# Reviewing a nanobody against a death-on-curing family toxin

## The starting interface

The starting design was a 122-residue nanobody (VHH) set against a largely helical face of a type II toxin-antitoxin system toxin, of the death-on-curing family, from a Gemmatimonadota bacterium. Nobody measured binding; every structure and outcome here was predicted by computer.

Target sequence: MLGVRDADALEAVLVRARQKWHYDADADLAGLAAAYGFGLATAHPFNDGNKRIALLTMAVFLGLNGKALDATEPELVQVITALAAGSLKEPQLAAWVRDHMVRLSL

Starting nanobody: QVQLVESGGGLVQAGGSLRLSCAASGSTSGDVVFGWYRQAPGKQRELVAVIIVPSLNMYADSVEGRSTISSDNAKNTVYLQLSSLKPEDTAVYYCNAFALESFDSTDPLAYWGQGTQVTVSS

Predicted structure:
């Protein structure tokens, strides 16, 4: 069941990503997606499903901007597990997104 | 099997508002994520809005500030409220749903409705 465990943590993640979009001249789509993914995976704002919601939010953000992730399910699991364990940091996640981001074709 | 039926489209003057509805029926084995897409004549289908969980909604820049996605779980219905409509918003609007239990649940072709036409006259 997908309930909010920490509403302040959720809001902080979302605000930080929006501020990055508005005030960081070097922000790109991959960096913004990584801000969402890293924030959600590490702040743990939901009772359950934080890793899955982090991946989904990254994909949805990219999709709203005409992009998709070109990665296999095992690659996605590996990335988000490394984020949750602390062995992959936000800049490395952004680099991974840049390497796997493709144009969305619907 | 999940069936999605869109409604609420129609002809509206520029500056007007419409509320689109997506009624879901059938059964799923888990939580479902809903999104709205649109396709204008001669253009590719584009993602407009997604409700990931009730507290986490995201919008395309083209409708940000002019649209609200919401849900009524008691009615198994998702809404897209559109306001300040422009001729550029003219399109067939589609509801989409996919199961949250898969890491591939971002596939926009999981379950689709038939679409509802929105026409904005100038």

Residues are numbered sequentially along each chain, without an antibody numbering scheme.

The nanobody sat mainly on the target helix running through R52 to L64. In CDR2, I52 lay against target L56, T57 and V60, V50 met target V60, and M58 reached target Y36, T57, V60, F61 and L64. Binder V53 touched target L2 and F46, and binder L56 touched target L14.

V33 in CDR1 and F98 in CDR3 both rested on target L56. Further along CDR3, L100 met target L2 and R52, and F103 met target L55. From the framework, L47 covered target G63 and L64, while Y37 and R45 lay beside target L106.

Each candidate was made from the working design, the best one up to that point, and compared with it. All mutations refer to the binder.

## CDR3 and the neighboring loops

Introduced into the starting design, D31A+P108L produced a large loss in predicted binding. Binder D31 in CDR1 had only grazed target L2, and P108 in CDR3 had made no lasting contact, yet the candidate could not be placed reliably on the target. The old contacts did not explain this, though removing a charge or a proline can alter a loop's shape.

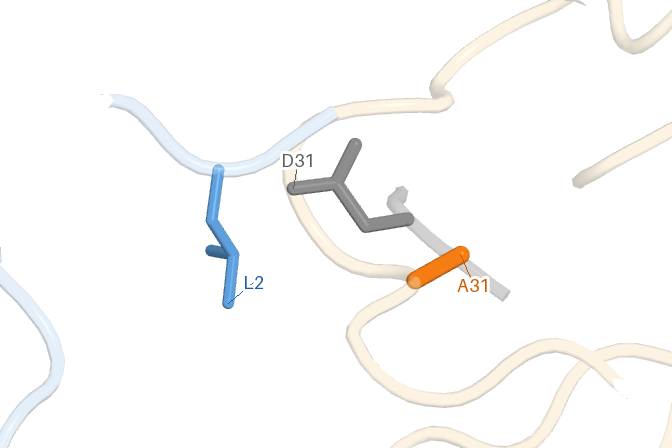
D31A is shown near target L2, with the old side chain in gray, the new one in orange and target residues in blue. These views use one predicted model apiece and draw its polar contacts as dashes; the description keeps to bonds found in a majority of the models.

After G30D+D104F, the binder showed a gain in predicted affinity, and this candidate became the working design. Position 30 in CDR1 stayed clear of the target. In CDR3, D104 had held no contact, but F104 lay against target L55, E73 and L76, and binder F103 now reached target A59. An aromatic ring can cover leucines that an aspartate suits poorly, and the change also removed a negative charge near target E73. F104 was thus the likelier contributor, though it was not tested alone.

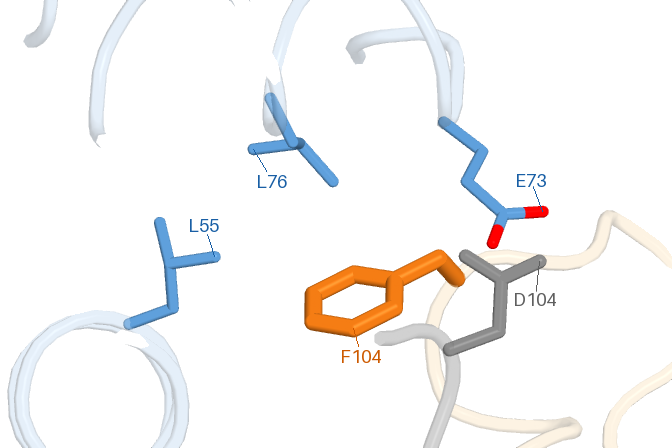
D104F is shown with target L55, E73 and L76.

With I52R+L100M+F103W, predicted affinity worsened sharply. No dependable binding position emerged. Binder I52 had covered target L56, T57 and V60, while in the working design L100 touched target R52 and L56, and F103 touched target L56 and A59. A long, charged arginine seemed a poor match for the mostly nonpolar surface under binder position 52, but two other contact residues had changed with it.

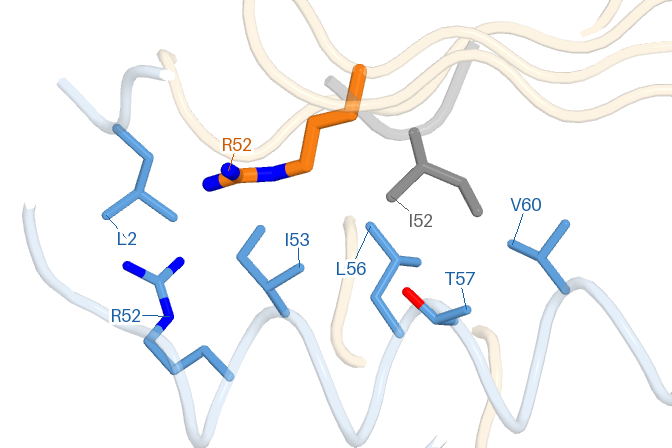
I52R is shown with target L2, R52, I53, L56, T57 and V60.

In silico, the L100I+P108F variant's affinity declined relative to the working design. Binder I100 touched target R52 and L56 just as the leucine had, and F108 stayed off the target like the proline before it. The contacts offered no explanation. This was the second setback involving P108, which might have helped hold CDR3 in shape.

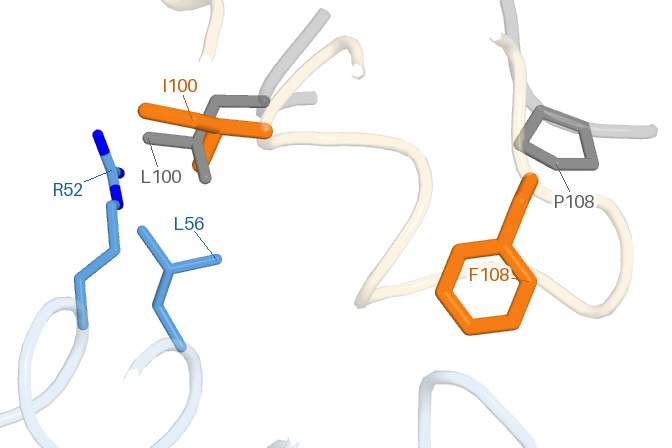
L100I and P108F are shown with target R52 and L56.

## CDR2 and the loops beside it

The predicted effect of S55G+Y59K on binding was neutral, so the working design stood. Binder S55 had brushed target V4, L10 and F46, and the glycine kept only a faint touch on L10. At binder position 59, lysine skimmed target L64 as tyrosine had. Both CDR2 positions lay at the rim of the interface, which may explain why such different chemistry passed.

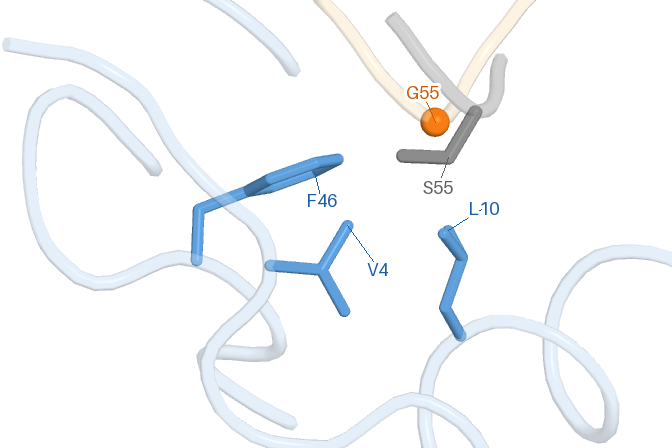
S55G is shown with target V4, L10 and F46.

Introducing V53Y+P54Y+F103I produced a loss in predicted binding. Binder V53 had touched target L2, F46 and I53, and the tyrosine kept L2 and I53 but lost F46. Binder Y54 gave up the proline's contact with target M1. In CDR3, I103 lay on target L55 and L56, no longer reaching A59. The two added rings in CDR2 therefore found no new partners, although the loss could not be assigned to one mutation.

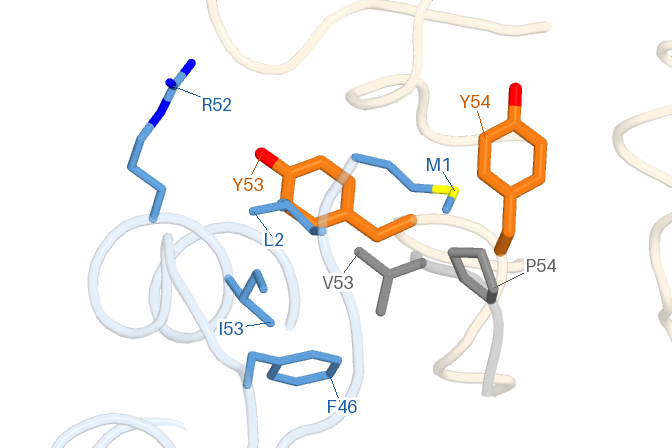
V53Y and P54Y are shown with target M1, L2, F46, R52 and I53.

After V50H+L100F+F103H, the binder was expected to have far lower affinity than the working design. Binder H50 still met target V60, but F100 kept only target L56 and lost R52. Binder H103 left target L56 and A59 and merely grazed R52. A new salt bridge between binder D31 and target R52 did not make up the difference. Putting two polar histidines where nonpolar side chains had covered the helix was a plausible cause.

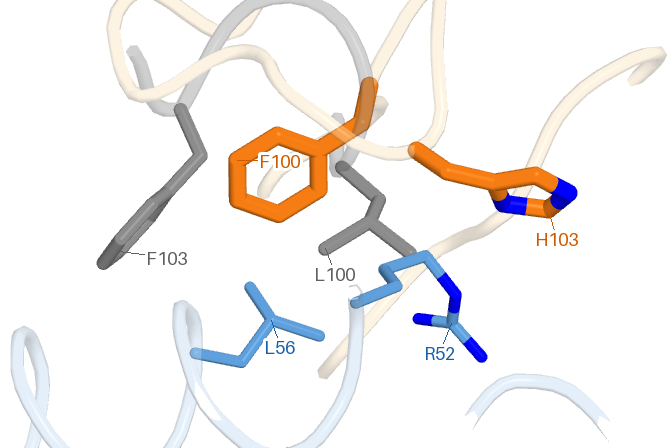
F103H and L100F are shown with target R52 and L56, the old binder being laid onto the new pose.

With D31E+I52R, modelled affinity worsened greatly. Again the candidate had no trustworthy placement. Binder D31 held no stable contact in the working design, and glutamate preserved its charge. Suspicion fell more heavily on the arginine, which replaced the isoleucine over target L56, T57 and V60. However, the earlier candidate that altered D31 had also fared badly.

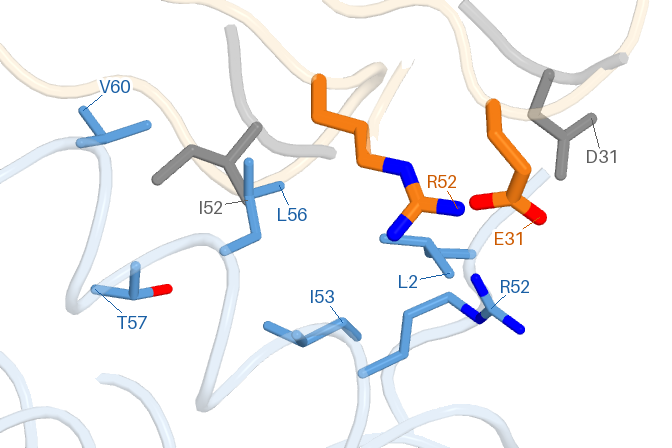
I52R and D31E are shown with target L2, R52, I53, L56, T57 and V60.

## The central helix and its flanks

In silico, the I52P+Y59L variant's affinity fell far below that of the working design. Binder P52 retained target T57 but lost L56 and V60, while binder L59 skimmed target L64 as before. Binder N73 picked up target M1, suggesting a shift in position. Proline carries no charge, so the reach of isoleucine or the backbone shape it allowed may have mattered as well as its nonpolar character.

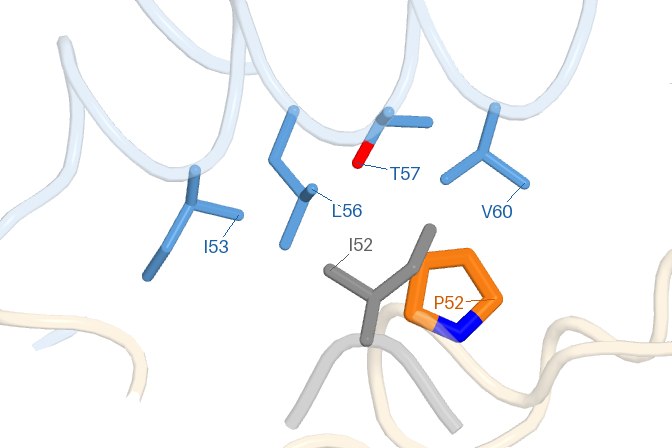
I52P is shown with target I53, L56, T57 and V60.

The computed effect of D31I+Y59F on binding was strongly negative. Neither site changed its contacts: binder I31 stayed off the target and F59 just brushed target L64. Elsewhere, binder I52 lost target V60, and binder V53 lost target F46 and I53. New contacts joined binder V32, N73 and L100 to target L2, M1 and I53, respectively. The mutations seemed to act indirectly, by reseating the loops.

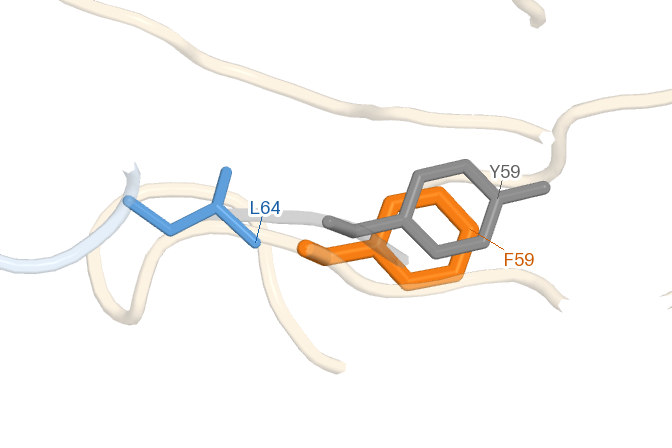
Y59F is shown with target L64.

Introduced into the working design, L56Q+Y59V produced a steep loss in predicted binding. The complex was too uncertain for new contacts to be read. Binder L56 had rested on target L14, a nonpolar partner less suited to the amide of glutamine. Binder Y59 had scarcely met target L64, but any indirect effect of the valine could not be separated out.

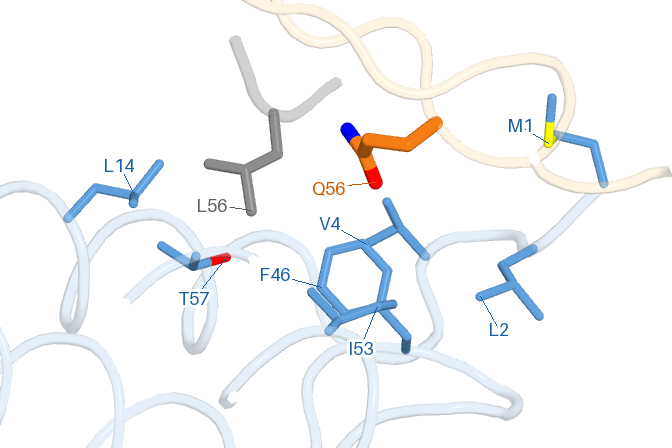
L56Q is shown with target M1, L2, V4, L14, F46, I53 and T57, the variant being laid onto the earlier design's pose.

After I52K+Y59I, the binder showed a large drop in predicted affinity. It too lacked a credible binding position. Lysine, like arginine, brought a charge to the site over target L56, T57 and V60. Binder position 59 remained hard to interpret: four nonpolar replacements had accompanied large losses and lysine had not, but each came with another mutation.

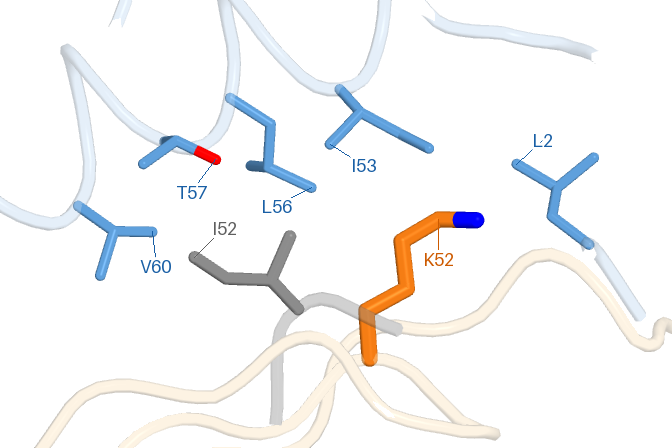
I52K is shown with target L2, I53, L56, T57 and V60, the variant being laid onto the earlier design's pose.

With L56Y+F104Y, predicted affinity was maintained, and the mutations were not carried forward. Binder Y56 kept target L14, added L10, F46 and I53, and formed a hydrogen bond to target T57. Binder Y104 kept target L55 and E73 and exchanged L76 for V77. Meanwhile, binder I52 lost target T57, and M58 lost target Y36. There appeared to be room for a ring at binder position 56, but its added contacts may have been offset by those losses.

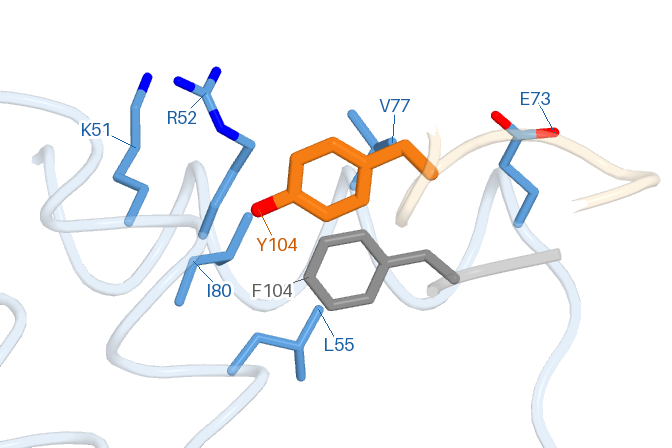
F104Y is shown with target K51, R52, L55, E73, V77 and I80, the old binder being laid onto the new pose.

In silico, the I52K+F103Y variant's affinity declined steeply. Binder Y103 preserved the phenylalanine's contacts with target L56 and A59. Binder K52, however, held only target L56, losing T57 and V60, and its neighbor V53 came away from target F46 and I53. A new salt bridge between binder E64 and target R18 did not rescue the candidate. The damage centered on CDR2, pointing to the lysine as the likelier cause.

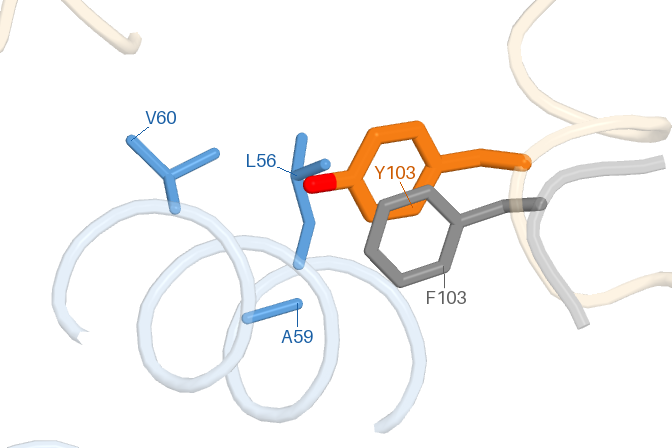
F103Y is shown with target L56, A59 and V60.

## Around target L2 and F46

The predicted effect of V53W+L100Y on binding was negative. Binder W53 touched the same target residues as the valine, L2, F46 and I53, and Y100 kept the leucine's partners, target R52 and L56. The contacts did not account for the decline. Crowding was possible, since every candidate with a ring at either position had lost ground.

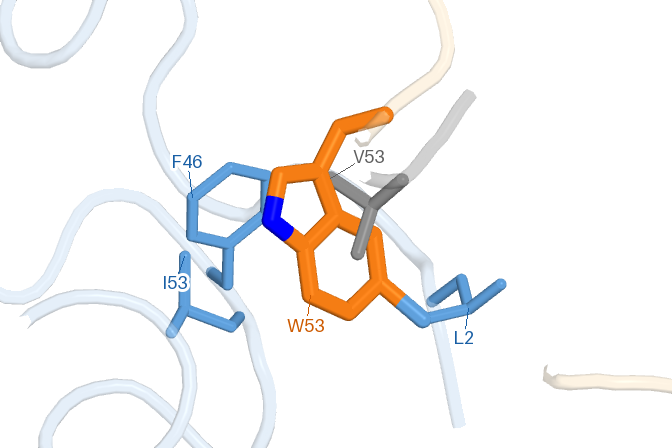
V53W is shown with target L2, F46 and I53.

Introducing V53S+M58L+L100I produced a gain in predicted binding, making this the new working design. Binder S53 kept only target F46. Binder L58 held target Y36, V60 and F61 but released T57, and I100 kept target R52 while trading L56 for L2. Binder F104 gained target A59, and I52 lost target V60.

Better fit, rather than wider contact, seemed to be involved. Leucine is less flexible than methionine and suits a nonpolar, aromatic pocket, while a small serine may have let CDR2 settle. No mutation could take the credit alone, and L100I had earlier accompanied a decline when paired with P108F.

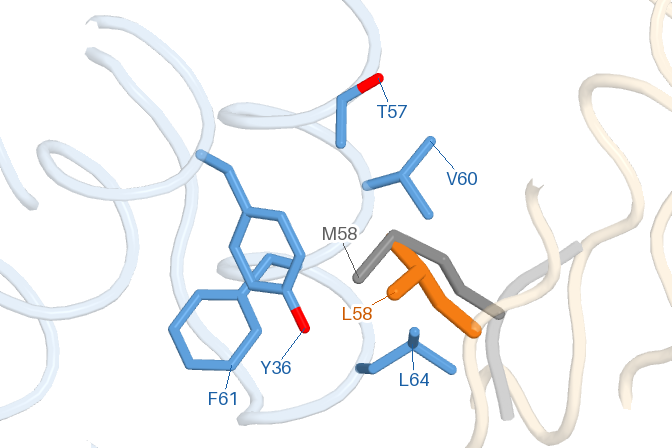
M58L is shown with target Y36, T57, V60, F61 and L64.

After S55D+T106P+D107G, the binder showed about the same predicted affinity as the working design, which was retained. Binder D55 rested against target V4, where the serine had only brushed target L10 and L14. CDR3 positions 106 and 107 stayed off the target. Binder I52 regained target V60 and I100 regained target L56, but binder S53, F98 and I100 lost target F46, L56 and L2, respectively. These exchanges apparently balanced out.

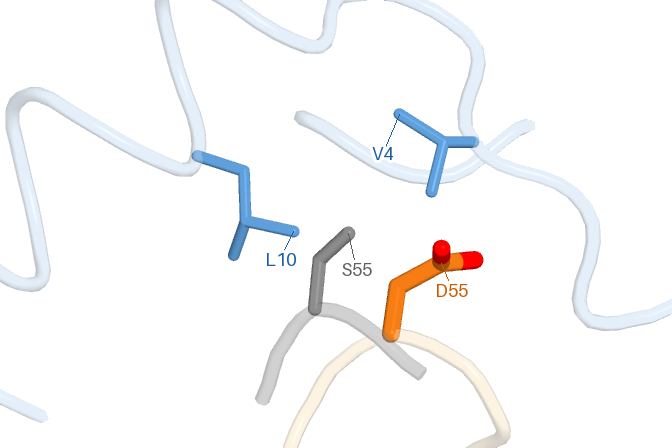
S55D is shown with target V4 and L10.

## The interface as a whole

The best design carried G30D+V53S+M58L+D104F+L100I. It was predicted to bind far better than the start, and its interface was modelled with confidence. Beyond the nonpolar core, binder E101 formed a salt bridge with target R52, and framework residues D61 and E64 lay against target W21.

Final nanobody: QVQLVESGGGLVQAGGSLRLSCAASGSTSDDVVFGWYRQAPGKQRELVAVIISPSLNLYADSVEGRSTISSDNAKNTVYLQLSSLKPEDTAVYYCNAFAIESFFSTDPLAYWGQGTQVTVSS

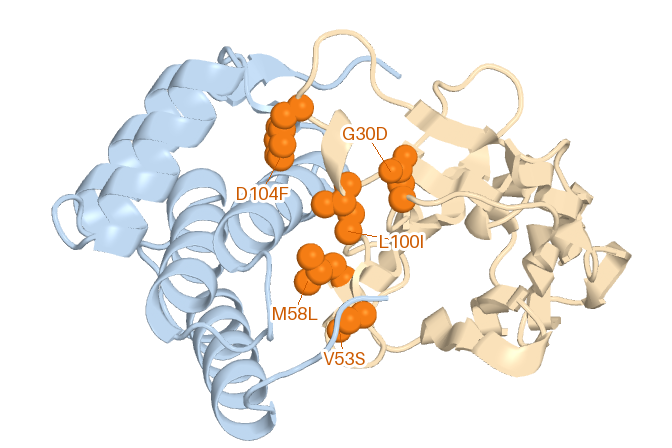
The whole final complex is shown with the target in pale blue, the binder in pale orange and side chains that differ from the start as orange spheres.

The predictions favored nonpolar cover along the target's central helix. Binder V33, I52, F98, F103 and F104 converged on target L56, while V50 and L58 covered target V60, and L47 covered target G63 and L64. They favored isoleucine at binder position 52, phenylalanine at 103, and an aromatic ring at 104 reaching toward target L55. Leucine or tyrosine suited binder position 56 beside target L14. A small residue at binder position 53, leucine at 58 and isoleucine at 100 did best as a set.

The predictions argued most consistently against a positive charge or proline at binder position 52. Rings at 53 or 100, histidines at 50 and 103, glutamine at 56, nonpolar replacements of Y59, and changes to D31 or P108 also accompanied losses. Because all came in combinations, these were cautions rather than isolated effects. Binder positions 55, 106 and 107 appeared more tolerant, and new salt bridges did not compensate when the nonpolar core was disturbed.